Q: The target is an NYN domain-containing protein from unclassified archaea.

Target sequence: MIKNIIFDGNGIIYKHTIDGDGHKKRTLKKRGVRKKLKELKNYYSLYILTDGVAKIETKIRALKRMRVYKYFKKIIATYQLRMSKKKNYKVFIKAMEIWEINAKNTVFIGHDKREIKNAKKSGLTTIQTHDITKLTEL

Starting nanobody, numbered sequentially along the chain: QVKLEESGGGLVQAGGSLRLSCAASGSISSINIIGWFRQAPGKEREFVADILLSSGTGYYADSVKGRFTIYRDNYKNTVYLQMNSLKPEDTAVYYCNARNVLRNLDYWGQGTQVTVSS

Computed backbone of the complex, before any changes:
């Protein structure tokens, strides 16, 4: 029985857009993401494991602005673990150990083939998608 | 408030072995990871290995896999780096690092010199 969901950040929860001044900002991946996260939080513990160079504090600030931070139990940026999802499957194991969760009851939801392959190698159930609003069962 | 005391560096011939020690003290209850970085003259500091204190699982840079082993003592406050089959390219100052991942806090030791002669 699945109890935990680990989300990729970019391409799943949010996307990067360029504002009128040419600055990058994070916006929700699409309409309905916030509603889906609110629904899922009622049944699952929600986590983000995200790559990227931005500091974890910047990512948290963006999630708060998008009004979705409160749905996540914990968030790790992979630079904090000195690994990446694309290069080393053990980053998933390291994150799960820090969060004290088990792969047997945890699903990783992401869009990148390399990350999905590594998540499977770490023992996670996986869902590869570009749109979490279409999820009907876990 | 976290102190890291390194020891075990020195001069060794290529092919030899050294064991580095890092003793952690102070406010260590929330430290998740202890590990080692190294810096050779004129180069940037690079990751060598670390260990997750809860499980004892070690993680390694590709350049040291199969030659270096990281492990912890029974009290989880001292971490060792066993370095075998040393090469001149391993010559560097080795720094112990302790990390509270969830609070994004790092602590560093003073470094210990490892010199591998050919």
């Amino acid at each position: 029985m699945i109890k935990n969901i680990i989300f990729d950040g970019n391409g799943i929860i949010y996307k990067h857009t360029i504002d009128g001044d040419g600055h990058k900002k994070r916006t929700l991946k699409k309409r309905g993401v916030r509603k889906k996260l609110k629904e899922l939080k009622n049944y699952y513990s929600l986590y983000i494991l995200t790559d990227g160079v931005a500091k974890i504090e910047t990512k948290i600030r963006a999630l708060k602005r998008m009004r979705v931070y409160k749905y996540f139990k914990k968030i790790i940026a992979t630079y904090q673990l000195r690994m990446s999802k694309k290069k080393n499957y053990k980053v998933f194991i390291k994150a799960m150990e820090i969060w004290e969760i088990n792969a047997k009851n945890t699903v990783f939801i992401g869009h990148d083939k390399r990350e999905i392959k590594n998540a499977k190698k770490s023992g996670l159930t996986t869902i590869q998608t570009h749109d979490i609003t279409k999820l009907t069962e876990l | 408030q976290v102190k890291l005391e390194e020891s075990g560096g020195g001069l060794v011939q290529a092919g030899g072995s050294l064991r580095l020690s890092c003793a952690a003290s102070g406010s260590i209850s929330s430290i998740n990871i202890i590990g080692w970085f190294r810096q050779a003259p004129g180069k940037e500091r690079e990751f060598v290995a670390d260990i997750l204190l809860s499980s004892g699982t070690g993680y390694y840079a590709d350049s040291v896999k199969g030659r270096f082993t990281i492990y912890r003592d029974n009290y989880k406050n001292t971490v060792y780096l066993q370095m075998n089959s040393l090469k001149p390219e391993d010559t560097a100052v080795y720094y112990c690092n302790a990390r509270n991942v969830l609070r994004n806090l790092d602590y560093w030791g003073q470094g210990t010199q490892v010199t591998v002669s050919s």

A: All structures and binding effects discussed here are computed predictions, and none is an experimental measurement.

Q: What does Y59L/D106I do to the starting nanobody?

A: The modelled interaction gets weaker. In the starting design, which is the template for now, Y59 in CDR2 rests against the target's M83, K90 and K94, while D106 in CDR3 forms a salt bridge with the target's R82. The variant gives up both an aromatic ring and a negative charge, and it has no reliable pose. Either swap could be responsible.

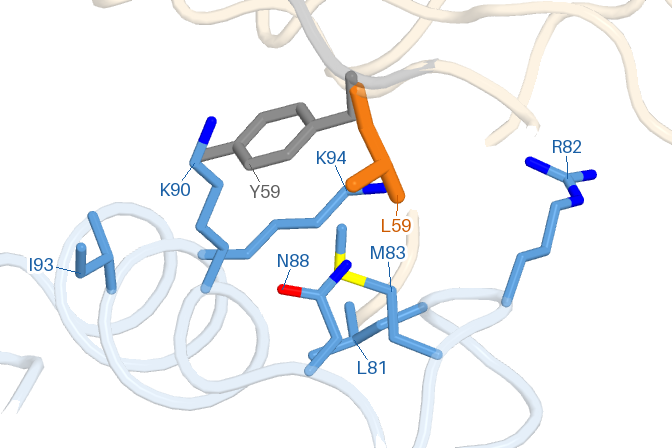
Y59L overlaid on the template's pose near M83, K90 and K94, with the old side chain in gray, the new one in orange and target residues in blue. Here and below, any dashes link polar atoms that lie close in one sampled model; the discussion ignores those that don't recur across predictions.

Q: What about D50W, in CDR2?

A: It is expected to hurt. The binder's D50 makes a salt bridge with the target's K94, and tryptophan replaces that small acid with a bulky, neutral ring. No dependable pose emerges, so lost charge pairing and crowding are both possible causes.

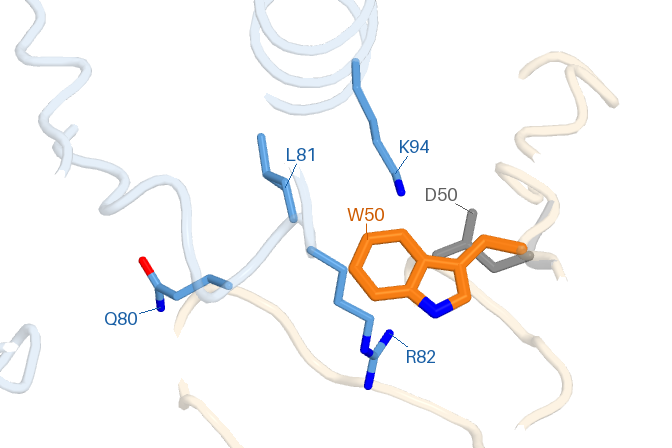
D50W overlaid on the template's pose, with target residues Q80, L81, R82 and K94.

Q: How does Y59M fare?

A: This variant is inferior by the score, and its placement on the target is uncertain. Methionine is hydrophobic but lacks tyrosine's flat face, which may be what suits the target's M83 and the long carbon stretches of K90 and K94.

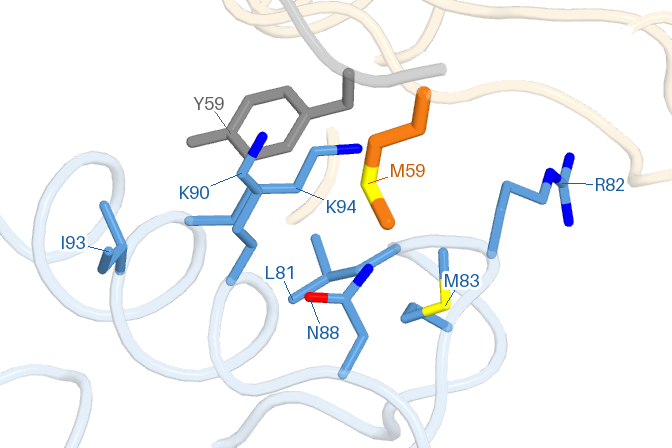
Y59M and the nearby target residues, including M83, K90 and K94.

Q: And S55R, also in CDR2?

A: The predicted interaction weakens. The template's S55 hydrogen-bonds to the target's E97. Arginine could in principle pair with that glutamate, but the variant yields no trustworthy pose. Its side chain may be too long for a spot that serine already reaches.

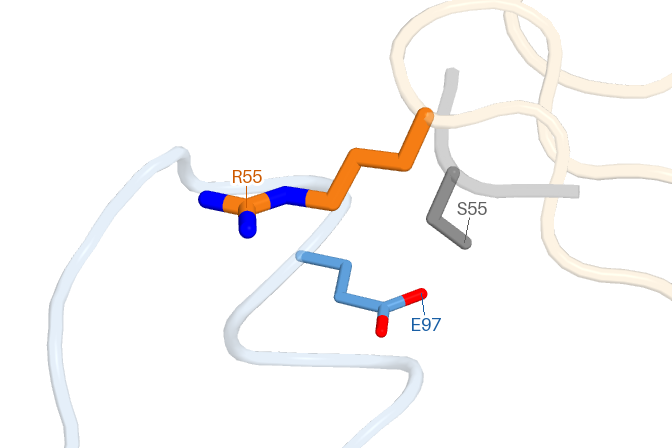
S55R beside the target's E97.

Q: What happens with L52M in the same loop?

A: The modelled interaction gets much stronger, and this variant becomes the template. M52 lies against the same target residues as leucine did: K94, E97 and I98. The gains appear around it. The binder's N32 now touches the target's I98, S54 hydrogen-bonds to E97, and S55 adds a bond to E97 through the backbone. A plausible reading is that flexible, unbranched methionine lets the neighbouring loops settle more closely against this helix.

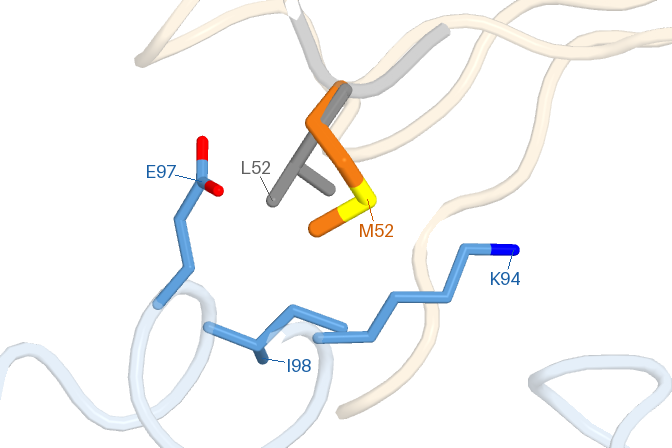
L52M with target residues K94, E97 and I98.

Q: What does S54G do to that template?

A: The score is essentially unchanged, and the template stays. Serine touches the target's E97 and hydrogen-bonds to it, whereas glycine only grazes it. That bond therefore seems dispensable, and is unlikely to be the whole reason for the gain from L52M.

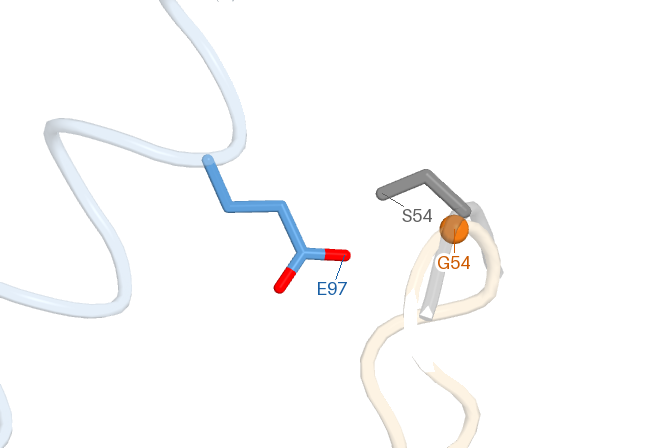
S54G next to the target's E97.

Q: And S54H?

A: Histidine is expected to hurt. Like glycine, it loses the hydrogen bond and has little contact with the target's E97. Since glycine is tolerated, the likelier problem is fitting a ring into this part of CDR2.

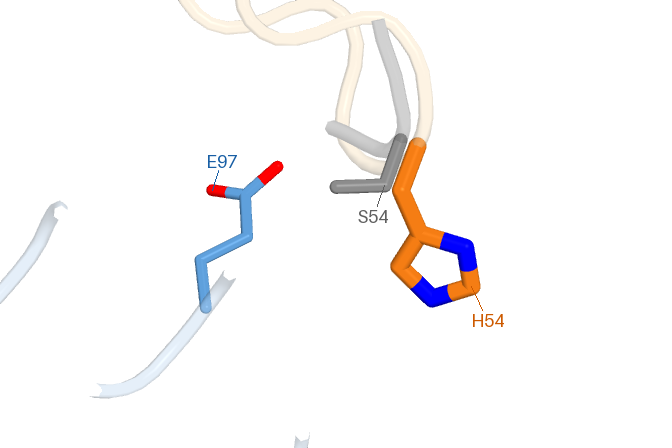
S54H shown with the target's E97.

Q: Over in CDR3, how does V101H turn out?

A: It is far inferior by the score. The binder's V101 nestles among the target's I76, Q80, L81 and I98, and makes a backbone hydrogen bond with Q80. With histidine, there is no reliable pose. This largely hydrophobic patch probably suits a compact, nonpolar side chain much better than a larger polar ring.

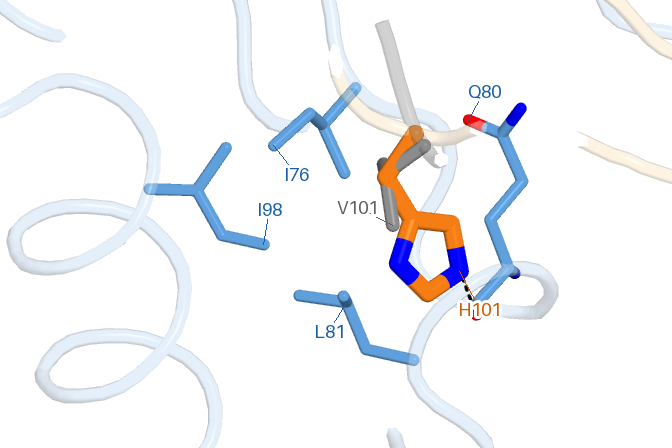
V101H among target residues I76, Q80, L81 and I98.

Q: What is the result for S54Y?

A: The modelled interaction gets weaker. Tyrosine loses serine's hydrogen bond and hardly meets the target's E97. Over in CDR3, the binder's R99 also stops resting against the target's Q80. Taken with glycine and histidine, this suggests that position 54 should be small.

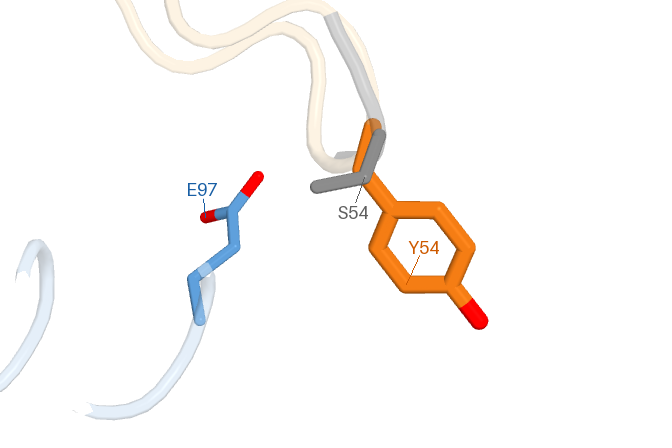
S54Y alongside the target's E97.

Q: What about R99Q, in CDR3?

A: This swap is expected to help, and it is carried into the template. The binder's R99 hydrogen-bonds to the backbone of the target's Q80 and lies against that residue, but it also puts a positive charge close to the target's R82. Glutamine keeps the backbone bond, and it both touches R82 and hydrogen-bonds to it. Relief of charge repulsion is a likely reason for the gain, perhaps aided by the new contacts.

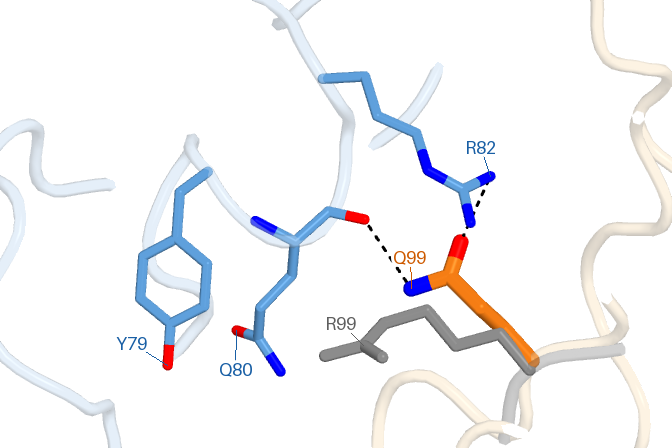
R99Q with target residues Y79, Q80 and R82.

Q: How does S55K compare with this template?

A: It is inferior by the score. Lysine keeps the backbone hydrogen bond with the target's E97 and lies against that residue, but serine's side-chain bond is gone and no salt bridge replaces it. The binder's Q99 also loses its bond to the target's R82. As with arginine, a long positive side chain seems to suit this position less well than a short hydroxyl, despite the acid nearby.

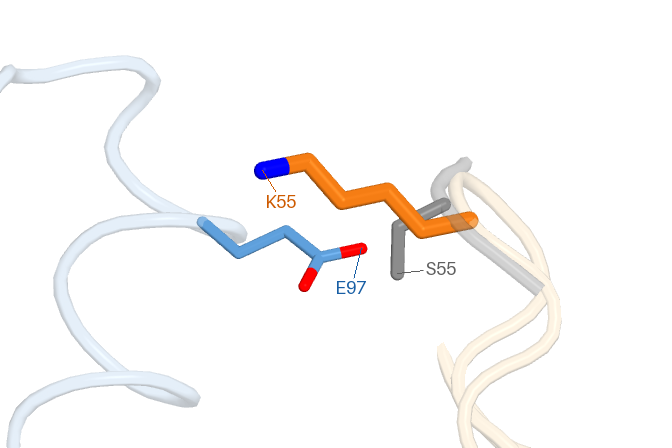
S55K and the target's E97.

Q: And Y59Q?

A: The predicted interaction gets weaker. Glutamine still touches the target's M83 and finds a hydrogen bond to the backbone of L81, but it gives up tyrosine's contacts with K90 and K94. Along with the methionine result, this suggests that broad coverage by the ring is worth more here than a new polar bond.

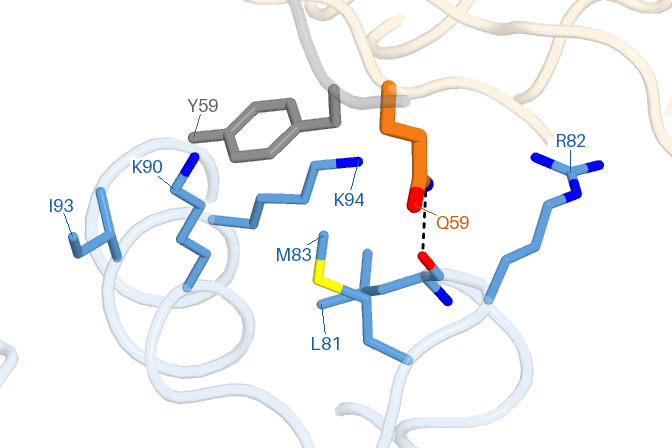
Y59Q with target residues including L81, M83, K90 and K94.

Q: What comes of Q99I/N104S, both in CDR3?

A: The pair scores about level with the template and is not carried forward. Isoleucine at 99 loses glutamine's hydrogen bonds to the target's Q80 and R82, and only brushes them. Serine at 104 keeps a bond to Q80 but drops asparagine's bond to E57 and its contact with I56. The contacts don't explain why these losses cost so little, and the two swaps could be offsetting each other. Still, the result fits the idea that removing the positive charge at 99 matters more than glutamine's particular bonds.

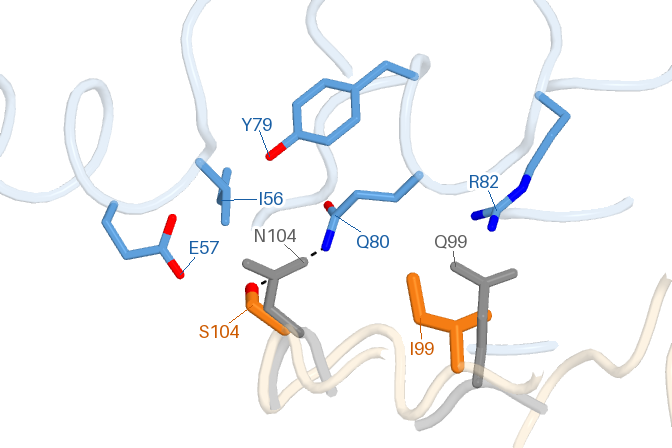
Q99I/N104S with target residues I56, E57, Y79, Q80 and R82.

Q: What about M52L/Q99E?

A: The modelled interaction gets much weaker. The template's M52 sits against the target's K94, E97 and I98, and its Q99 bonds to Q80 and R82, but the variant cannot be placed with any certainty. Returning to leucine undoes a large earlier gain, so it probably contributes. Glutamate might seem a natural partner for the target's R82, but its own effect cannot be separated here.

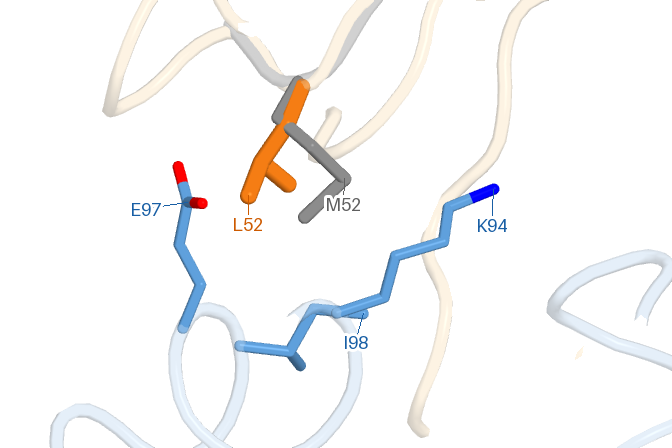
M52L overlaid on the template's pose, with target residues K94, E97 and I98.

Q: How does I33L/D106E fare?

A: It is superior by the score and becomes the template. In CDR1, I33 only skims the target's L81, R82, K94 and I98, whereas leucine settles against K94. In CDR3, D106 has drifted to marginal contact with the target's R82 in the preceding template, and glutamate restores the salt bridge, plausibly through its longer reach. The binder's Q99 loses its hydrogen bond to R82 along the way. Both swaps make chemical sense, but neither is tested alone, so the credit belongs to the pair.

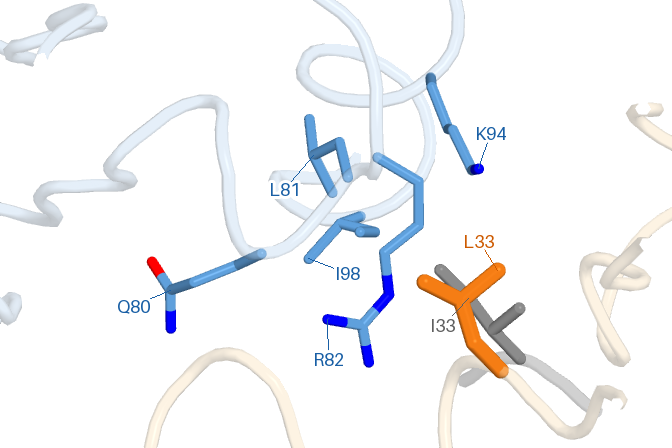
I33L with target residues Q80, L81, R82, K94 and I98.

Q: Which design is best overall?

A: The one carrying I33L/L52M/R99Q/D106E. Its modelled interaction is much stronger than that of the starting nanobody, and its interface is predicted with confidence.

Final sequence: QVKLEESGGGLVQAGGSLRLSCAASGSISSINLIGWFRQAPGKEREFVADIMLSSGTGYYADSVKGRFTIYRDNYKNTVYLQMNSLKPEDTAVYYCNAQNVLRNLEYWGQGTQVTVSS

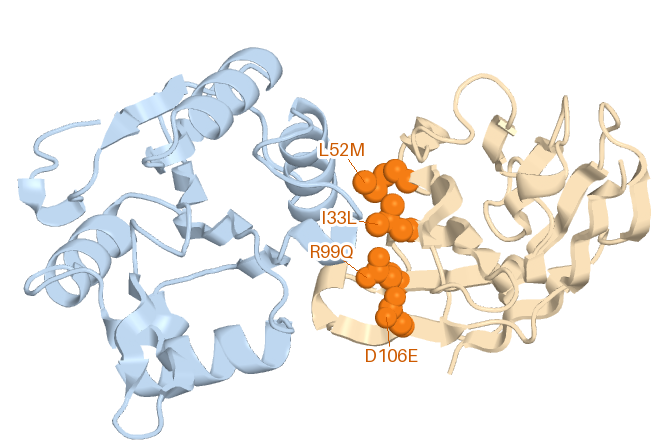
The whole final complex, with the target in pale blue, the binder in pale orange and the side chains that differ from the start as orange spheres.

Q: What does this target want from a binder?

A: Along the target helix bearing K90, K94, E97 and I98, the predictions favor close packing backed by short polar side chains. On the binder, that means flexible methionine at 52, tyrosine's ring at 59, an acid at 50 to pair with the target's K94, serine at 55 to bond with E97, and a small residue at 54. The binder's N32 and L33 add packing from CDR1.

In CDR3, they favor compact, hydrophobic V101 against the target's I76, L81 and I98, with the binder's L102 packing beside it. The binder's N104 reaches the target's I56, E57 and Q80, though it may be replaceable. Around the target's R82, the preference is for a neutral residue at binder position 99 and an acid at 106, with glutamate there favored in combination with L33. The binder's framework residues F37 and F47 also lie against that arginine, and its N97 hydrogen-bonds to it.

The changes to avoid, by these predictions, are rings at binder positions 50, 54 and 101, long positive side chains at 55, loss of the ring at 59, a return to leucine at 52, and a positive charge at 99 facing the target's R82.